Design review: a nanobody against a zinc-ribbon domain-containing protein

The starting design was a 120-residue nanobody that sat on a mostly helical face of a zinc-ribbon domain-containing protein. Every structure and change in binding described here was predicted computationally, and none was checked by measurement.

Target sequence: MNEIKDKILKALYLLENEKEKFSDEKFLKYCETVKTNIIKAFKERNLTKDEAKPLLNRVNKLLDLSEKKTITYEEDTKICPNCSTKNRANANFCRKCGHSLK

Starting nanobody: QVQLQESGGGLVQAGGSLRLSCAASGSDYYIYRMGWYRQAPGKQRELVAHSYSSGRTNYADSVKGRFTISRDNAKNTVYLQMNSLKPEDTAVYYCNALEQTLEEGYKNYWGQGTQVTVSS

Predicted structure:
């Protein structure tokens, strides 16, 4: 029980204070992993809501401050004219059907 | 429960300016994103601008260079400075906030809307 919280706290400390030790891609991935672990620990009752809420708020702040703009690409998207699948604006081919998006 | 309070709409001549404000209250969680959407009669609601708590912004192409979104994180308040207004900017403008929660993941909140009318 305490070990799950302690592991999350250590991960948050590293991400908050030692960001320069991570590539941008690795930093984002680890933040997403920590977020997933916080939510899982809450749903499995390994953390109470009062314990998990501040941890979630911390990791969400880190994700929002990330200079990777993967979430912003949702507004820079284009629709495949063949299958209507949403693709990134810079995609050359539809991710689902392979139709050219040039 | 997040409540959004909008202000600043009204009637303005083409070429004029308006500033919209929206304050969020009642949040227990991190508000990841705030923004503005608009809906003209008979049209779908469309994005105008987003402001992330980091200061990052994103704009619809139709408003780039004319509208500026800004955010006061201490007040959970977002602003939209609208310059060089055109008749096609006429719409109800809705404030939006995106909250990240334990229970439901991302949760959207909407204001009641404020009318902006740009006369020619």
């Amino acid at each position: 029980m305490n070990e799950i919280k302690d592991k999350i706290l250590k991960a948050l400390y590293l991400l908050e204070n030692e960001k320069e030790k991570f590539s941008d891609e690795k930093f984002l991935k680890y933040c997403e992993t920590v977020k997933t672990n916080i939510i899982k620990a809450f749903k499995e009752r390994n953390l109470t809501k009062d314990e998990a809420k501040p941890l979630l708020n911390r990791v969400n702040k880190l994700l929002d401050l990330s200079e990777k703009k993967t979430i912003t690409y949702e507004e820079d998207t284009k629709i495949c004219p063949n299958c209507s699948t949403k693709n990134r604006a810079n995609a050359n081919f539809c991710r689902k059907c392979g139709h050219s998006l040039k | 429960q997040v409540q959004l309070q909008e202000s600043g709409g009204g009637l303005v001549q083409a070429g004029g300016s308006l500033r919209l404000s929206c304050a969020a209250s009642g949040s227990d969680y991190y508000i990841y994103r705030m923004g503005w959407y608009r809906q003209a009669p008979g049209k779908q609601r469309e994005l105008v601008a987003h402001s992330y708590s980091s200061g990052r912004t994103n704009y619809a192409d139709s408003v780039k260079g004319r509208f500026t979104i800004s955010r006061d994180n201490a007040k959970n308040t977002v602003y939209l400075q609208m310059n060089s207004l055109k008749p096609e900017d006429t719409a109800v403008y809705y404030c939006n906030a995106l909250e990240q929660t334990l229970e439901e993941g991302y949760k959207n909140y909407w204001g009641q809307g404020t009318q902006v009318t740009v006369s020619s």

Residues are numbered sequentially along each chain, without an antibody numbering scheme. The binder's CDR1 lay along the target helix running from Lys53 to Asp64, CDR2 met Asp64 and Leu65, and CDR3 reached Phe42, Lys49 and Asn60. Each design was compared with the baseline, the best design up to that point, and all substitutions were in the binder.

1. Leu102→Ser changed a CDR3 residue that rested against the target's Phe42, Lys49, Ala52, Lys53 and Leu56. The substitution was predicted to weaken the interaction. No reliable pose emerged, but serine was probably too small and polar to cover this largely hydrophobic patch.

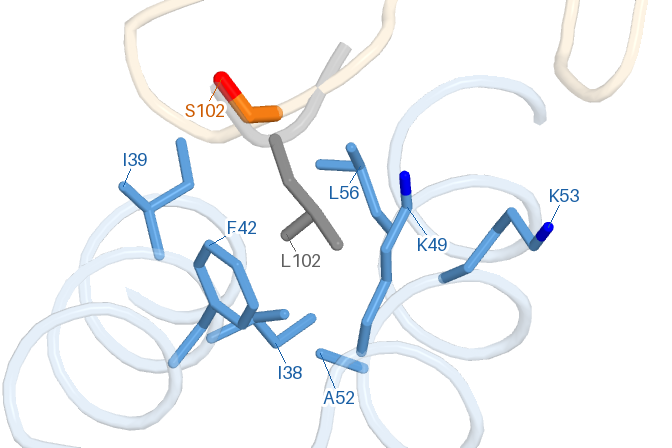
Leu102→Ser near target Phe42, Ala52 and Leu56, with the old side chain gray, the new one orange and target residues blue. Only one of the repeated predictions is pictured each time, with dashes for its possible hydrogen bonds; some don't hold up in repeat predictions, and the text doesn't count them.

2. Tyr30→Phe removed a CDR1 hydroxyl. The tyrosine lay against target Asn57, Asn60, Lys61 and Asp64 and hydrogen-bonded to Asp64. This binder roughly matched the baseline in prediction and was not kept. Phenylalanine lost that bond but retained most of the packing and a backbone bond to Asn57, suggesting that the hydroxyl contributed little.

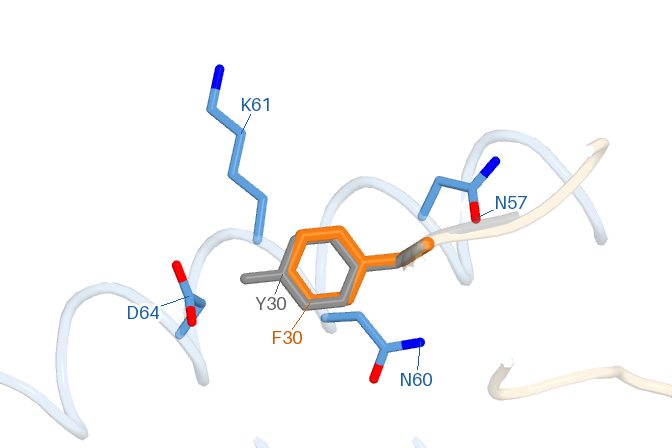
Tyr30→Phe beside target Asn57, Asn60, Lys61 and Asp64.

3. Leu102→Glu put a charge in place of the leucine covering target Phe42, Ala52 and Leu56. Predicted affinity turned out lower, and the pose was uncertain. Despite the nearby target lysines, this patch seemed to need a nonpolar side chain, as the serine result also suggested.

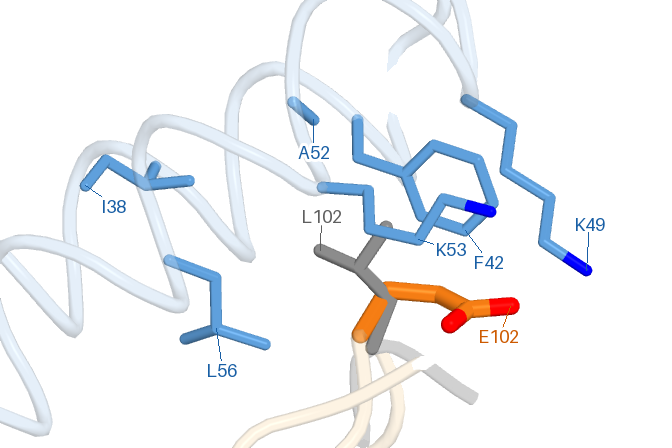
Leu102→Glu near target Phe42, Lys49, Lys53 and Leu56.

4. Tyr30→Phe and Glu103→Ile together replaced the tyrosine bonded to target Asp64 and the CDR3 glutamate salt-bridged to target Lys49. The modelled interface was likely worse than the baseline's, with no dependable pose. Since Phe30 alone had been neutral, losing the salt bridge was the more plausible cause, although Ile103 was never tried by itself.

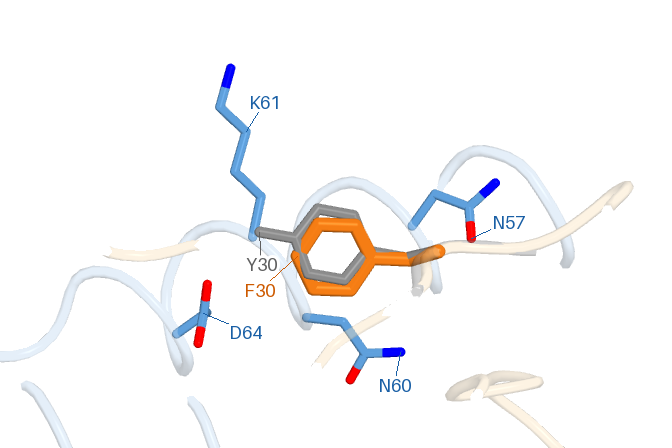
Tyr30→Phe, one of the two substitutions, near target Asn57, Asn60, Lys61 and Asp64.

5. Tyr32→Arg replaced a CDR1 ring that leaned on target Asp64. The computed complex seemed about as tightly bound as before, and the baseline stayed. Arginine could in principle pair with the aspartate, but the pose was too uncertain to tell.

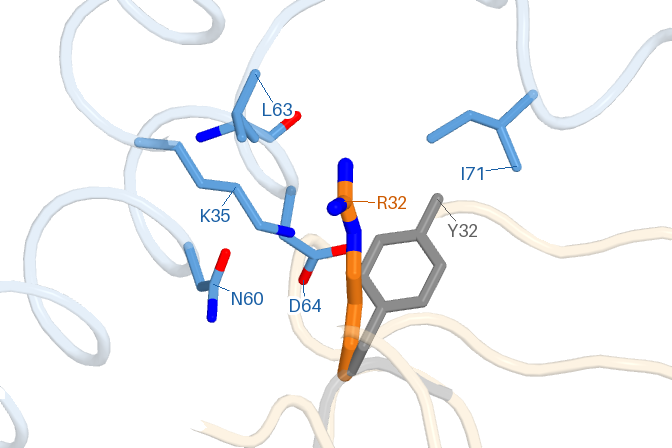
Tyr32→Arg near target Lys35, Asn60, Asp64 and Ile71.

6. Tyr52→Arg changed a CDR2 residue that only grazed target Asp64 and Glu74. In silico it looked like a large upgrade, and it became the baseline. Arg52 formed a salt bridge with Asp64 and hydrogen bonds to the target backbone at Asp64 and Lys69. The pose shifted, bringing binder Arg56 to target Glu67 and binder Leu98 onto target Ile71. Arginine's reach, charge and multiple hydrogen-bond donors probably suited this acidic helix end and its exposed carbonyls.

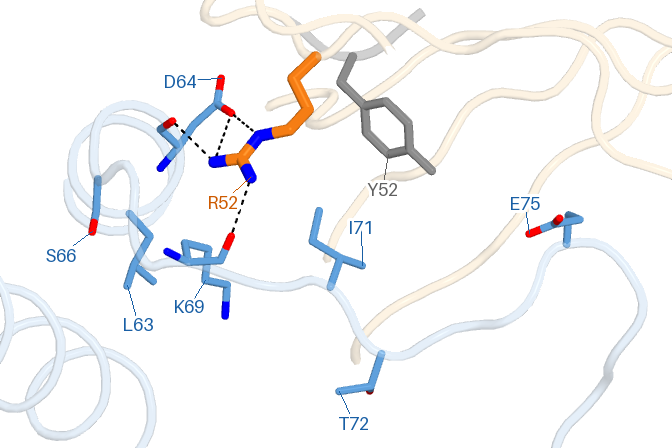
Tyr52→Arg among target Asp64, Ser66, Lys69 and Ile71.

7. Tyr32→Arg was tried again with Arg52 present. The tyrosine now hydrogen-bonded to target Asn60 and also touched Leu63, Asp64, Lys69 and Ile71. This time the substitution was predicted to weaken the interaction. In a shifted pose, Arg32 sat near the like-charged target Lys35, and Arg52 lost its bonds to the target backbone. Repulsion may have contributed, and the ring had more contacts to lose than in design 5.

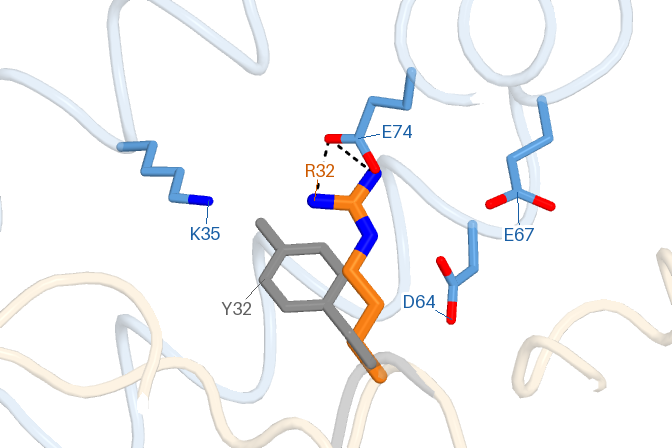
Tyr32→Arg with target Lys35, Asp64 and Glu67.

8. Ser54→Val replaced a CDR2 serine that made several hydrogen bonds to target Asp64 and touched Leu65. The binder was predicted to match the baseline and was set aside. Valine still touched both residues but made none of those bonds. New contacts in the shifted pose, including a salt bridge from Arg52 to target Glu67, may have compensated.

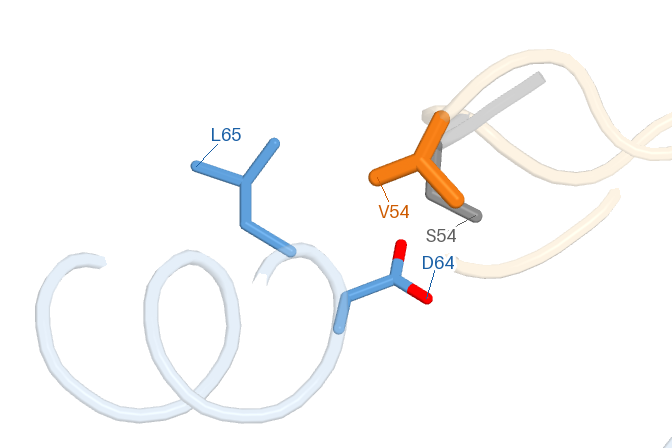
Ser54→Val beside target Asp64 and Leu65.

9. Gln100→Glu added a charge to a CDR3 residue that by now hydrogen-bonded to target Lys35. Computed affinity turned out higher, and this became the baseline. Glu100 formed a salt bridge with Lys35 and a hydrogen bond to target Asn60. The gain probably came from complementing the lysine's charge with almost no change in shape.

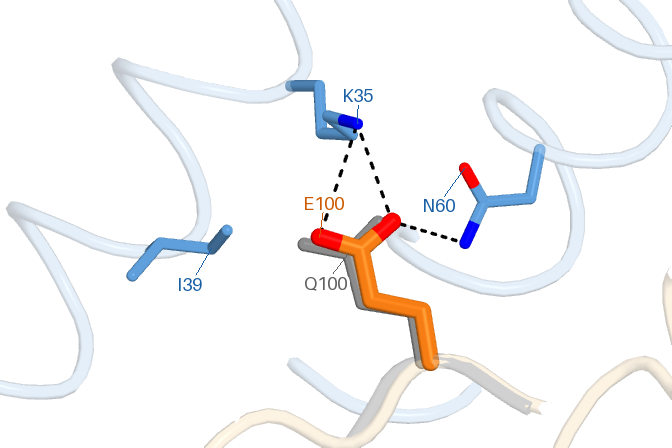
Gln100→Glu with target Lys35, Ile39 and Asn60.

10. Lys107→Glu reversed the charge of a CDR3 residue with no persistent target contact. The predicted interface was likely worse than the baseline's. Glutamate found no lasting partner either, so the contacts did not explain the loss.

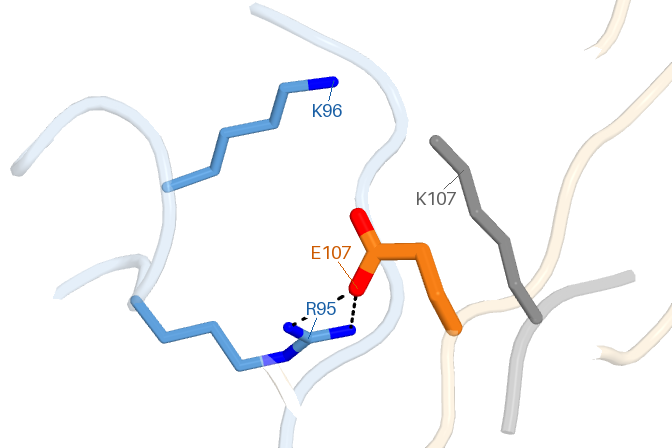
Lys107→Glu with target Arg95 and Lys96.

11. Tyr30→Leu exchanged the ring lying across target Asn57, Asn60, Lys61 and Asp64 for a branched side chain. The modelled complex seemed more loosely bound. Leucine kept the backbone bond to Asn57 but packed only against Asn60, and the pose moved, taking Leu98 off target Ile71. Given that phenylalanine had been tolerated, a broad, flat ring appeared to matter more than hydrophobicity alone.

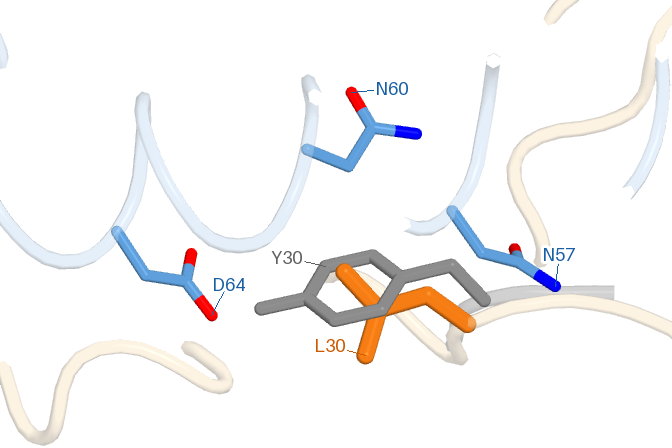
Tyr30→Leu near target Asn57, Asn60 and Asp64.

12. Arg33→Lys altered a CDR1 residue that just brushed target Tyr73. Computationally it looked like a wash, and it was not kept. Lysine made no stable contact, consistent with a position that contributed little directly.

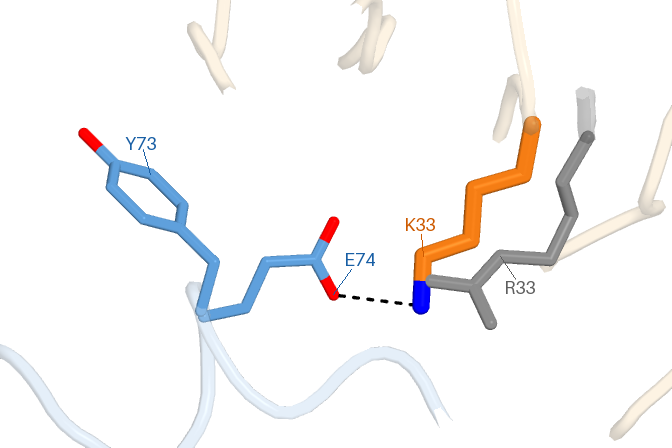
Arg33→Lys near target Tyr73 and Glu74.

13. Tyr29→Ser removed a CDR1 ring resting on target Lys53 and Leu56. It was predicted to weaken the interaction greatly, and no trustworthy pose was found. The ring had probably covered the leucine and the lysine's hydrocarbon stem, which serine was too short to do.

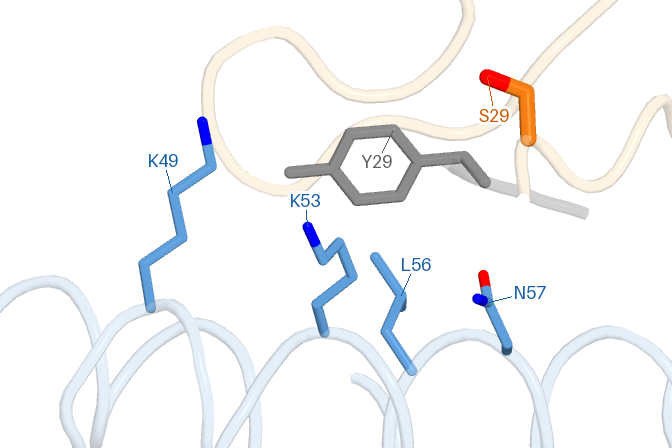
Tyr29→Ser near target Lys53, Leu56 and Asn57.

14. Asn96→Trp enlarged a residue at the base of CDR3 that had no regular contact with the target. This binder underperformed the baseline in prediction. Tryptophan made no steady contact either, but the pose changed, costing Tyr32 its contact with target Ile71 and Arg52 its bond to the Asp64 backbone. The added bulk may have disturbed the binding loops indirectly.

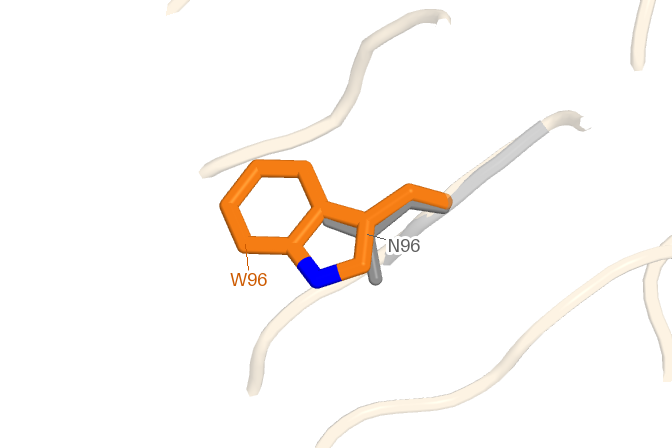
Asn96→Trp, with no target residue close enough to be drawn.

15. Tyr32→His and Ser53→Arg replaced the ring against target Asp64 and Ile71 and a CDR2 serine whose backbone bonded to Asp64. Predicted affinity turned out far lower. His32 lost steady contact, and Arg53 touched Asp64 without a salt bridge. The shifted pose also broke binder Asp28's links to target Lys53 and Asn57. Lost ring packing or crowding at Asp64 could have been responsible, but the two substitutions were not separated.

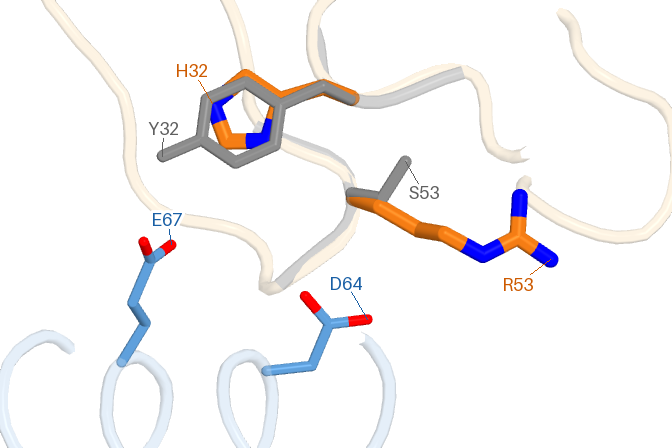
Tyr32→His and Ser53→Arg near target Asp64 and Glu67.

16. Tyr32→Phe and Ser53→Ala removed a hydroxyl from each of the same two residues, which met target Asp64 and, for the tyrosine, Ile71. The computed interface was likely better than the baseline's, and both substitutions were carried forward. Phe32 packed against Asp64, Lys69 and Ile71, while Ala53 scarcely reached Asp64. A nonpolar ring with a small neighbor may have fitted more comfortably, though neither could be credited alone.

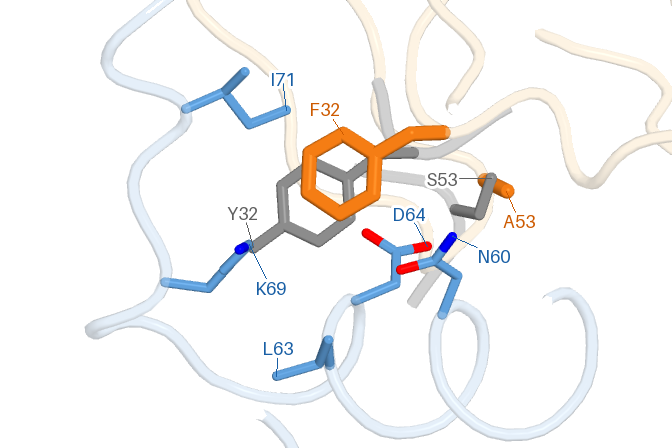
Tyr32→Phe and Ser53→Ala near target Asp64, Lys69 and Ile71.

17. Tyr30→Ala cut the side chain spanning target Asn57, Asn60, Lys61 and Asp64 down to a methyl. The predicted complex seemed far more loosely bound. Only the residue's backbone bond to Asn57 survived, and the pose shifted, breaking the salt bridges from Asp28 to target Lys53 and from Arg52 to target Asp64. The progression from phenylalanine through leucine to alanine suggested that the ring helped seat the whole binder.

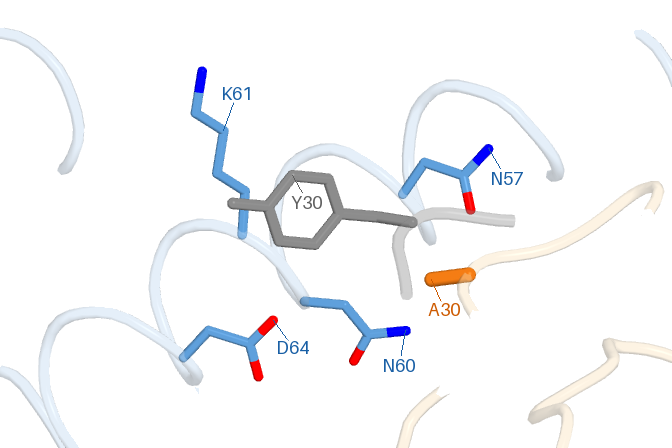
Tyr30→Ala near target Asn57, Asn60, Lys61 and Asp64.

The best overall was design 16, carrying Tyr32→Phe, Tyr52→Arg, Ser53→Ala and Gln100→Glu. It was predicted to bind far better than the start, and its interface was modelled with confidence.

Final nanobody: QVQLQESGGGLVQAGGSLRLSCAASGSDYYIFRMGWYRQAPGKQRELVAHSRASGRTNYADSVKGRFTISRDNAKNTVYLQMNSLKPEDTAVYYCNALEETLEEGYKNYWGQGTQVTVSS

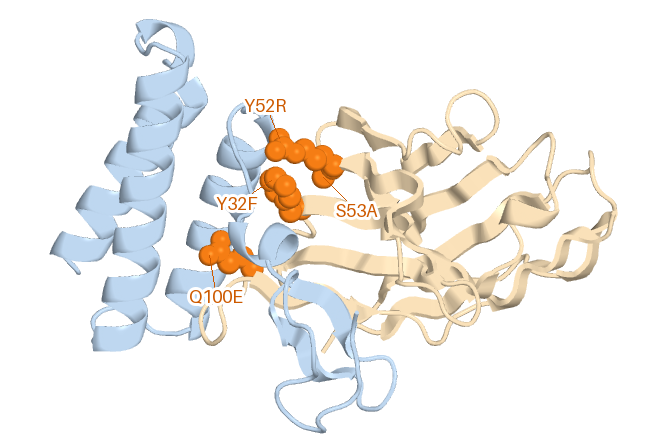
The final complex, with the target pale blue, the binder pale orange and the side chains that differ from the start as orange spheres.

The predictions favored a binder that covered the target's helical face with rings and a nonpolar side chain: Tyr29 over Lys53 and Leu56, an aromatic residue at 30 across Asn60 to Asp64, and Leu102 on the patch around Phe42. Phe32 against target Ile71 was favored in combination with the small Ala53.

They also favored charges with a direct partner, chiefly Arg52 at target Asp64 and the adjoining backbone, and Glu100 at target Lys35. The salt bridges from binder Asp28 to Lys53 and Glu103 to Lys49 looked worth keeping, on less direct evidence, while binder positions 33 and 54 each tolerated the one substitution tried. The predictions argued against shrinking the rings at binder positions 29 and 30, polar residues at 102, arginine at 32 once Arg52 was present, the His32 and Arg53 pair, tryptophan at 96 and glutamate at 107.